Mutating a minibinder against UPF0102 protein Abor_024_192

The target is UPF0102 protein Abor_024_192 from Acetobacter.

Target sequence: MFFGKNIMQQERIKAQRKVRGARSYQVGIDAEKLAKEELQRTGWTILLERAKTRRGEIDLVAYKGTLLCFFEVKKRKTTGEALACLLPAQQSRLYRAAECLLATHPAWSFEEMRFDLIGFDENNTCIWLEDILRIT

Starting binder sequence: QSKVKVFPVERTVRFQGKRYDIVIVITLPGDGKPPTFEVISEDEELKKDEKLKKAVEAFAEQLAKEIAELQ

In silico complex, binder last:
């Protein structure tokens, strides 16, 4: 009966997709912990983690001196893939989410504001790109 | 207008405890050809470390595509 075979294949595909979804979520949490540790090691103070707004989520918000920085954290197979995955729609989301956070945190005092990307490869090698939302 | 446009973009990359100040020079040829880029750094180690070089080149390629789409 071919119906039984098709059903088992569909269940395997569903199970594989569920495992991939759970693994991707865990990888994101692990990468954010690594990024937080890197920031703290280099003298940053963490203000928010996984900050949700109506306009999007910011992975980390931190400051050092008078610089307030919004961080996107990515982990991919290679550092090149981690740095290359920032899309135009995601850039717009980052700006809008940051605006929401600034509006709800008027006590934050800073002279400069920046958006940075912290990427990790599969071996947790860190590459950090500053000021990712400037075109020029 | 389909003339050649050149965009120098300055960025700082931090890798393995070191900072690299780079300039990505993006060229839009204006004749329907895809954009090109050149990565300029005074630090020779950027060219020698394969992970760093590939990461910077992947970012530069994506940036060039985005700049071309904004034109």
């Amino acid at each position: 009966m071919f119906f039984g075979k098709n059903i088992m294949q569909q269940e395997r595909i569903k199970a594989q997709r569920k495992v991939r979804g759970a693994r991707s979520y865990q990888v994101g949490i692990d990468a954010e912990k690594l990024a937080k540790e890197e920031l703290q090691r280099t003298g940053w103070t963490i203000l928010l983690e996984r900050a949700k707004t109506r306009r999007g989520e910011i992975d980390l918000v931190a400051y050092k001196g008078t610089l307030l920085c919004f961080f996107e954290v990515k982990k991919r197979k290679t550092t090149g893939e981690a740095l290359a995955c920032l899309l135009p729609a995601q850039q717009s989301r980052l700006y809008r989410a940051a605006e929401c956070l600034l509006a709800t945190h008027p006590a934050w005092s800073f002279e400069e504001m920046r958006f940075d990307l912290i990427g990790f490869d599969e071996n947790n090698t860190c590459i950090w790109l500053e000021d990712i939302l400037r075109i020029t | 207008q389909s003339k050649v446009k050149v965009f120098p973009v300055e960025r700082t990359v931090r890798f393995q405890g070191k900072r690299y100040d780079i300039v990505i020079v993006i060229t839009l040829p204006g004749d329907g050809k895809p954009p090109t880029f050149e990565v300029i750094s005074e630090d020779e180690e950027l060219k020698k470390d394969e992970k760093l070089k590939k990461a910077v080149e992947a970012f530069a390629e994506q940036l060039a595509k985005e700049i071309a789409e904004l034109q």

Every structure here, like every gain, loss or tie, is a computational estimate rather than a measurement.

Round 1. Problem: Can the E66->D variant out-bind the reference, meaning the best design so far, here the starting binder? Solution: No, it is predicted to tie. Binder position 66, on the second helix, rests against target P88 as either glutamate or aspartate. The shorter side chain preserves both charge and contact, which may explain the tie. A tie leaves the reference unchanged.

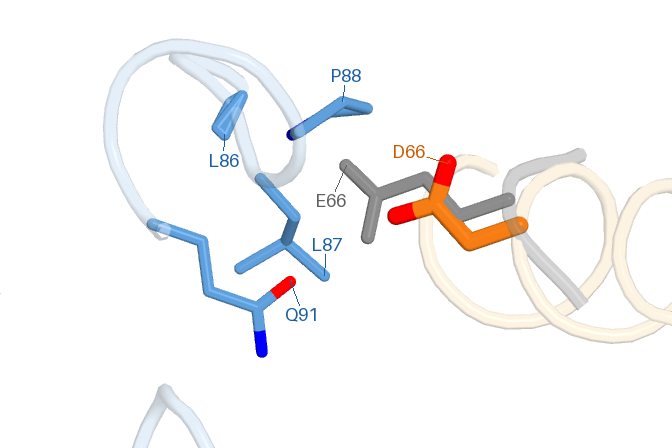
E66->D with the old side chain in gray, the new one in orange, and target L86, L87, P88 and Q91 in blue. Here and below, any dashes link polar atoms that lie close in one sampled model; the text counts only contacts that most of the models share.

Round 2. Problem: Quick check on R14->F: gain, loss, or wash? Solution: A predicted wash, so R14 stays. On the binder's first strand, R14 makes a backbone hydrogen bond with target W128, lies against W128 and E130, and forms a salt bridge with E130. Phenylalanine keeps all but the salt bridge. Meanwhile binder Q16 gains contact with target T125 and a backbone hydrogen bond with C126, possibly offsetting the loss.

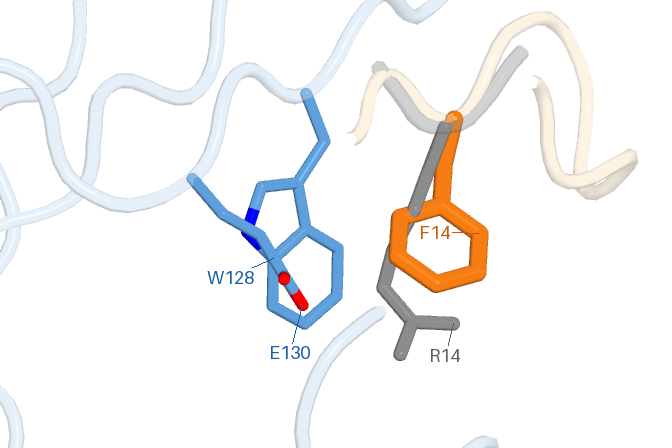
R14->F beside target W128 and E130.

Round 3. Problem: Rate L70->Y: helps, hurts, or neutral? Solution: Neutral in the prediction. Binder L70, near the end of the second helix, has no lasting contact with the target, and the larger tyrosine only grazes target P88. Binder F59 also loses contact with target L83, at no evident net cost. The mutation is set aside.

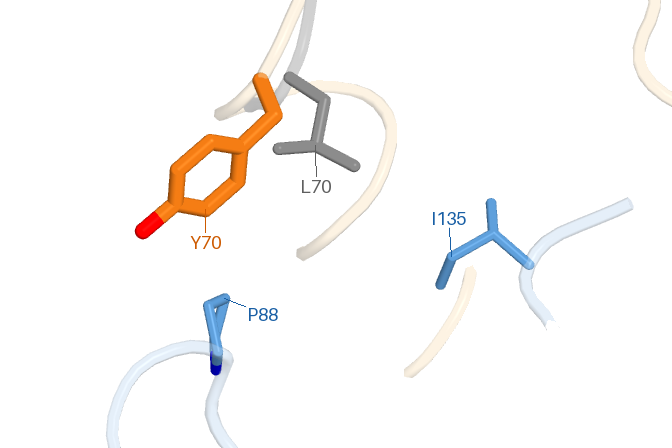
L70->Y with target P88 and I135.

Round 4. Problem: What does R11->K do to binding? Solution: It is predicted to enhance binding. Arginine at this position on the binder's first strand leans on target L129. Lysine keeps that contact and adds hydrogen bonds to the backbone of D131 and R134 in a target loop. Both side chains are positive, so the benefit probably comes from geometry, with the shorter lysine placing its amino group where backbone carbonyls can accept hydrogen bonds. This variant becomes the reference.

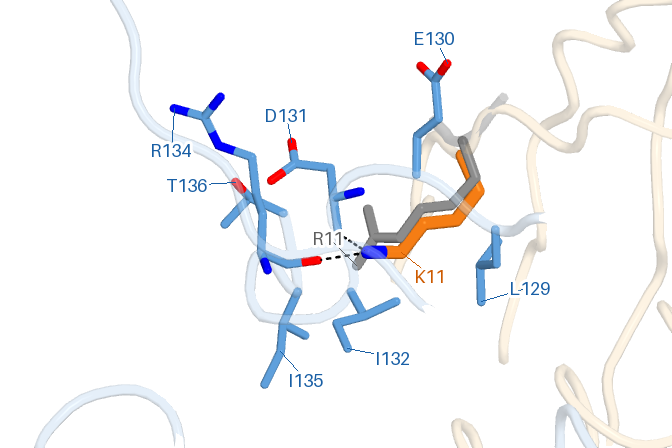
R11->K alongside the target stretch that includes L129, D131, R134 and I135.

Round 5. Problem: Which bin suits A58->G: stronger binder, weaker binder, or no change? Solution: Weaker binder, as modelled. A58, on the binder's second helix, sets its methyl group against G80 in a target helix. Glycine has no such group and makes no stable contact. The lost packing is a likely cause, and glycine's flexibility may also loosen the helix. The reference keeps A58.

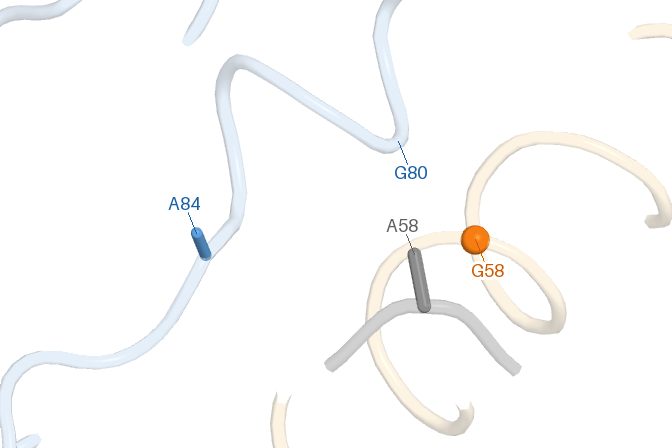
A58->G with target G80 and A84.

Round 6. Problem: After I67->V, how well does the binder bind? Solution: About as well as before, by prediction. I67, on the binder's second helix, sits against target loop residue I135, while valine, one carbon smaller, only just reaches it. This hydrophobic contact appears to tolerate some thinning. The reference stands.

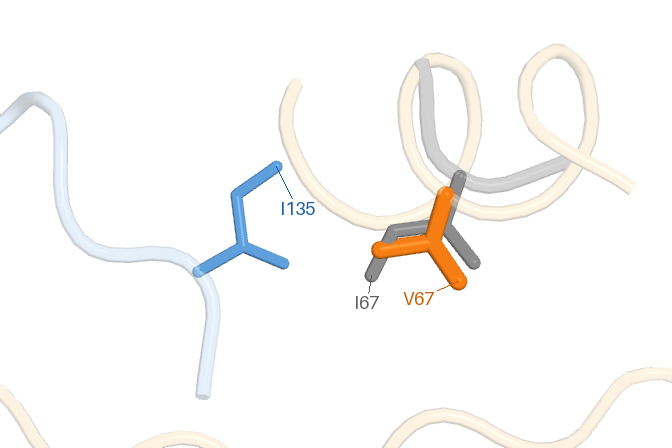
I67->V near target I135.

Round 7. Problem: Can the T12->Y variant out-bind the reference? Solution: No, it is predicted to fall short and is dropped. Either residue on the binder's first strand touches target E130 and shares a backbone hydrogen bond with it. The differences lie elsewhere: binder K11 loses its packing against target L129, and binder F59 parts from target L83. The bulky ring may shift how the binder sits on these two leucines.

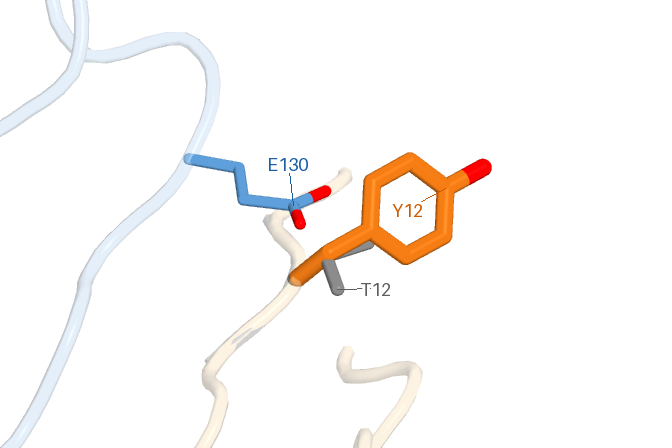
T12->Y beside target E130.

Round 8. Problem: Quick check on R14->E: gain, loss, or wash? Solution: A computed loss. The binder strand keeps its backbone hydrogen bond and packing with target W128, but gives up both the salt bridge and the packing with E130. The new carboxylate also lies near target E38. Since uncharged phenylalanine ties without the salt bridge, repulsion from this acidic patch is a plausible part of the penalty. R14 stays.

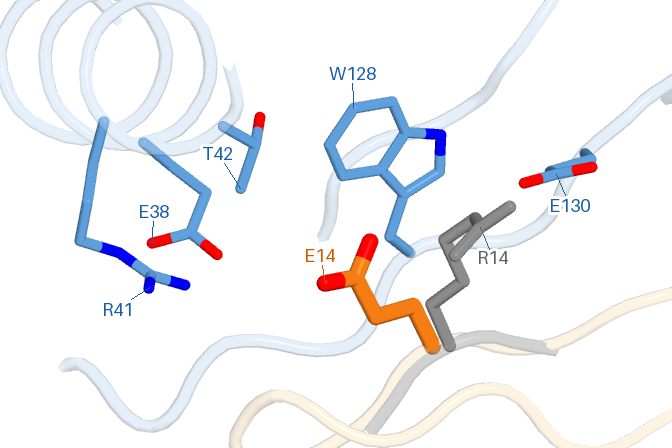
R14->E with target E38, R41, T42, W128 and E130.

Round 9. Problem: Rate K54->R: helps, hurts, or neutral? Solution: Neutral, as modelled. On the binder's second helix, lysine and arginine carry the same charge and both merely brush target G80. A new contact between binder L63 and target I135 brings no clear advantage, and the mutation is not kept.

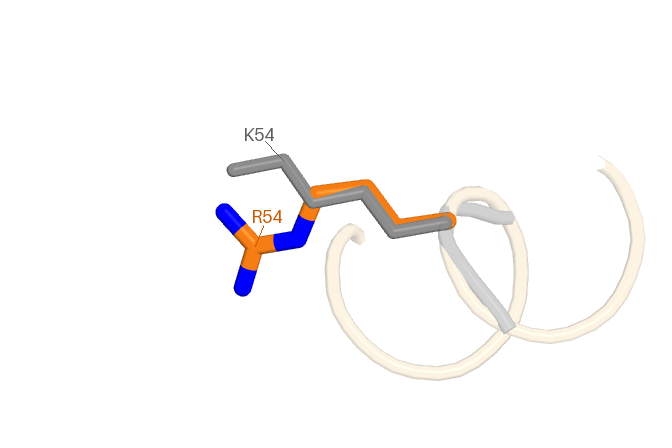
K54->R, with no target residue near enough to be drawn.

Round 10. Problem: What does K54->T do to binding? Solution: It leaves predicted binding essentially unchanged. Threonine is short and uncharged, yet it has the same glancing contact with target G80. Together with the arginine result, this suggests that neither length nor charge matters much at binder position 54. The reference keeps lysine.

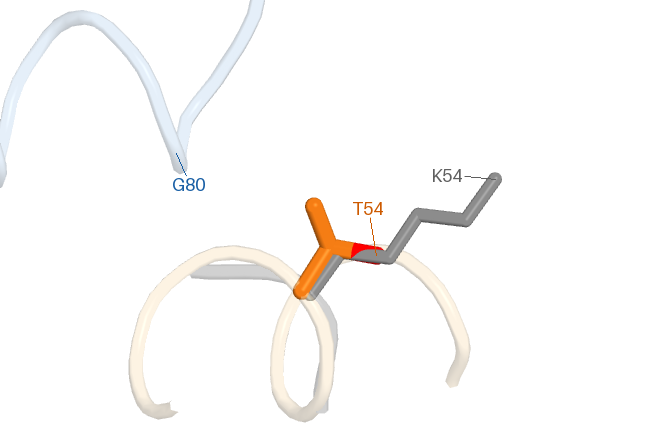
K54->T near target G80.

Round 11. Problem: Where does L52->M belong: stronger binder, weaker binder, or no change? Solution: A weaker binder is predicted, so L52 stays. Both side chains barely reach target I127 from the binder's second helix, and binder A55 even gains contact with I127. The contacts do not explain the decline.

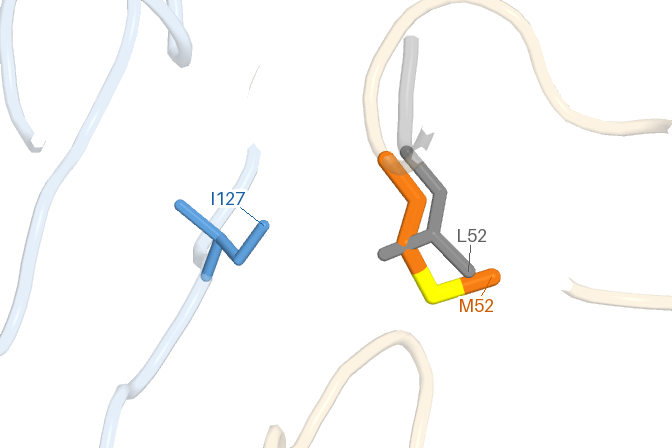
L52->M near target I127.

Round 12. Problem: After F59->Y, how well does the binder bind? Solution: Better than before, by prediction. From the binder's second helix, either ring lies against target L83 and L129, spanning a helix and a strand. Tyrosine preserves the aromatic surface that suits these leucines and adds a hydroxyl, but no new hydrogen bond to the target appears, so the source of the gain is unclear. Y59 joins K11 in the reference.

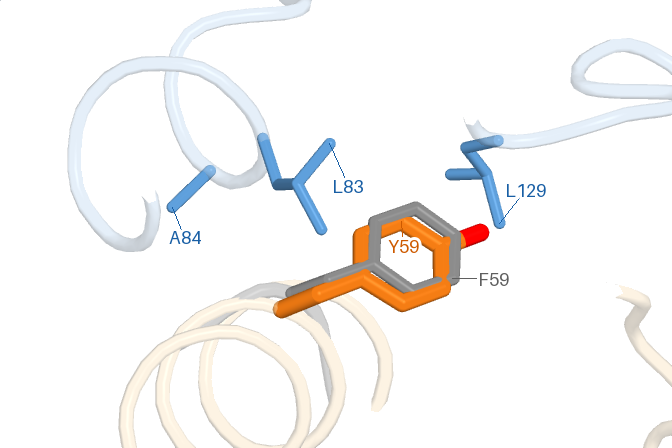
F59->Y with target L83, A84 and L129.

Round 13. Problem: Can the T12->S variant out-bind the reference? Solution: No, the prediction is a tie. Serine lacks threonine's methyl group but maintains the binder strand's backbone hydrogen bond and packing with target E130. Binder R19 gains a salt bridge to E130 without a clear benefit. Set beside the tyrosine result, this suggests that a small side chain suits the position. T12 stays.

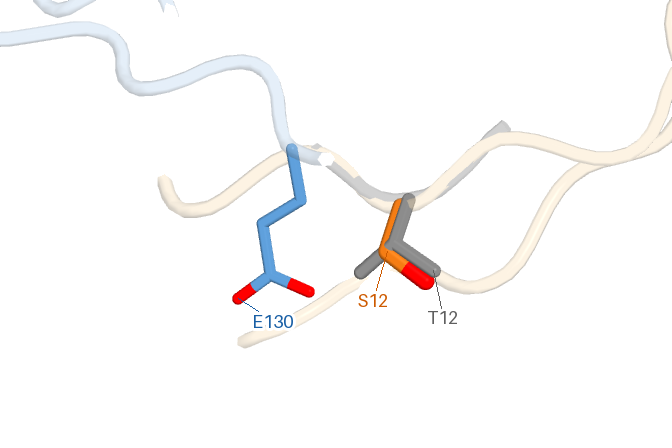
T12->S beside target E130.

Round 14. Problem: Quick check on Q62->Y: gain, loss, or wash? Solution: A computed wash. Q62, on the binder's second helix, touches target A84. Tyrosine retains that contact, reaches target L86, and forms hydrogen bonds with the L86 backbone and target Q91. The cost of stripping water from these polar groups may cancel the extra interactions. The reference keeps Q62.

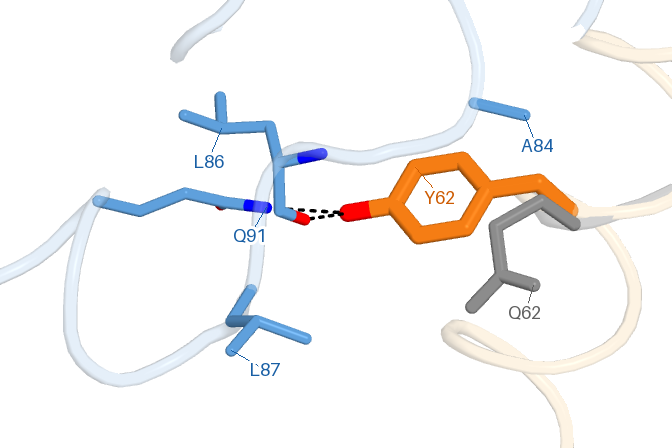
Q62->Y with target A84, L86, L87 and Q91.

Round 15. Problem: Rate V13->W: helps, hurts, or neutral? Solution: It hurts predicted binding and is discarded. V13, on the binder's first strand, meets target I127. Tryptophan spreads across target L83, I127 and L129, and binder L52 now presses on I127 too, but binder Y59 loses contact with L83. Although its hydrophobic surface matches the patch, the large indole probably crowds space that Y59 already uses.

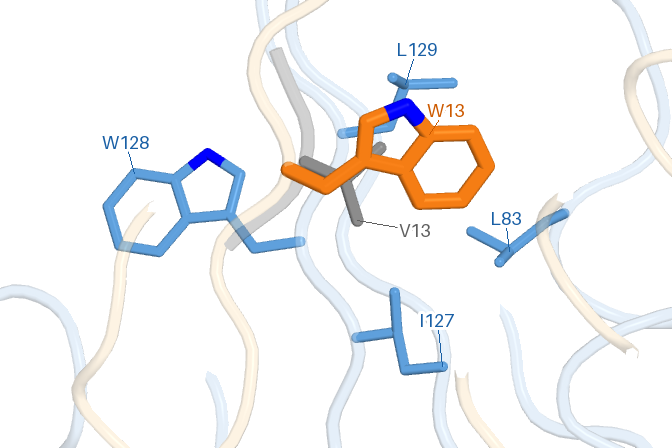
V13->W with target L83, I127, W128 and L129.

Round 16. Problem: What does A58->P do to binding? Solution: It is predicted to impair binding severely. Proline still touches target G80, but earlier in the same binder helix, K51 loses its salt bridge to target D121 and its hydrogen bond to target T125, while binder A55 separates from target T79. Proline cannot donate the backbone hydrogen bond a helix needs, so distortion is the likely cause. The reference is unchanged.

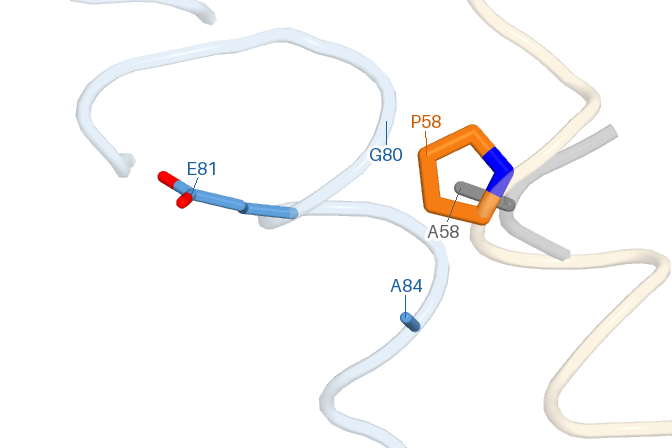
A58->P with target G80, E81 and A84.

Round 17. Problem: Which bin suits A58->M: stronger binder, weaker binder, or no change? Solution: Stronger binder, as modelled. Methionine keeps the contact with target G80 and extends to E81. It is flexible and favors helices, so it can plausibly cover the surface left open at G80 without disturbing the binder's backbone. The gain comes despite the loss of binder K51's hydrogen bond to target T125. M58 enters the reference.

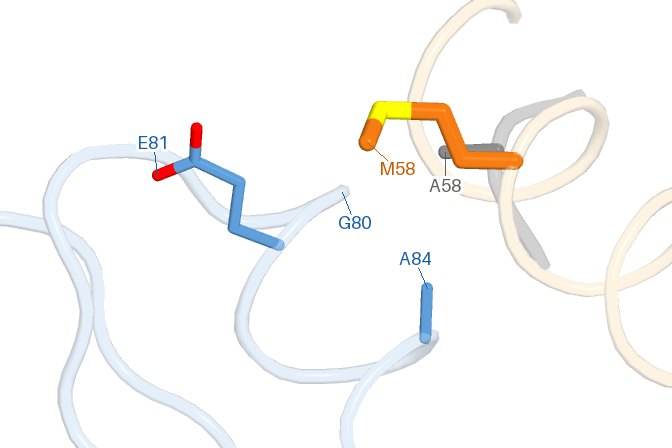
A58->M with target G80, E81 and A84.

The best design overall is R11->K/A58->M/F59->Y. It is predicted to bind far better than the starting binder, and its interface is modelled with confidence.

Final binder sequence: QSKVKVFPVEKTVRFQGKRYDIVIVITLPGDGKPPTFEVISEDEELKKDEKLKKAVEMYAEQLAKEIAELQ

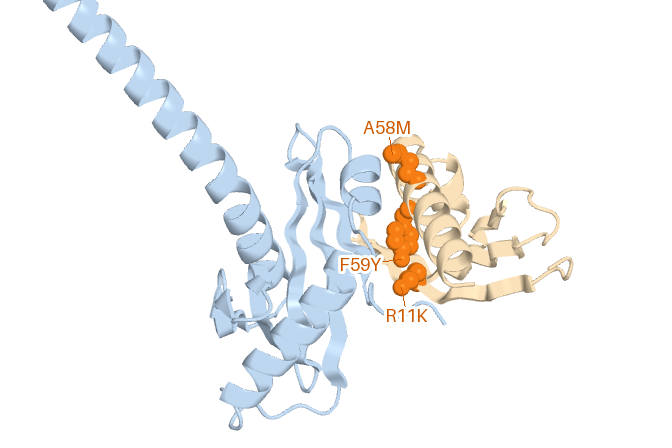
The whole final complex, with the target pale blue, the binder pale orange, and the side chains of R11->K/A58->M/F59->Y as orange spheres.

The predictions favor a binder that pairs a strand with the target's strand, through backbone hydrogen bonds from binder T12 and R14 to target E130 and W128. Along the binder strand they favor lysine at 11 to reach the target's loop backbone, a small residue at 12, a compact hydrophobic one at 13, and arginine at 14, where phenylalanine is also tolerated.

On the binder's second helix they favor methionine at 58 over target G80 and E81, and tyrosine at 59 against target L83 and L129. Binder V9, F15, A55 and L63 add packing, and binder K51 forms a salt bridge with target D121, though none of these is tested by mutation. The changes tried at binder positions 54, 62, 66, 67 and 70 make little predicted difference.

The predictions disfavor glycine and especially proline at binder position 58, bulky rings at 12 or 13, negative charge at 14, and methionine at 52. Extra contacts alone do not ensure better predicted binding: each retained mutation preserves that position's existing contacts and keeps its charge.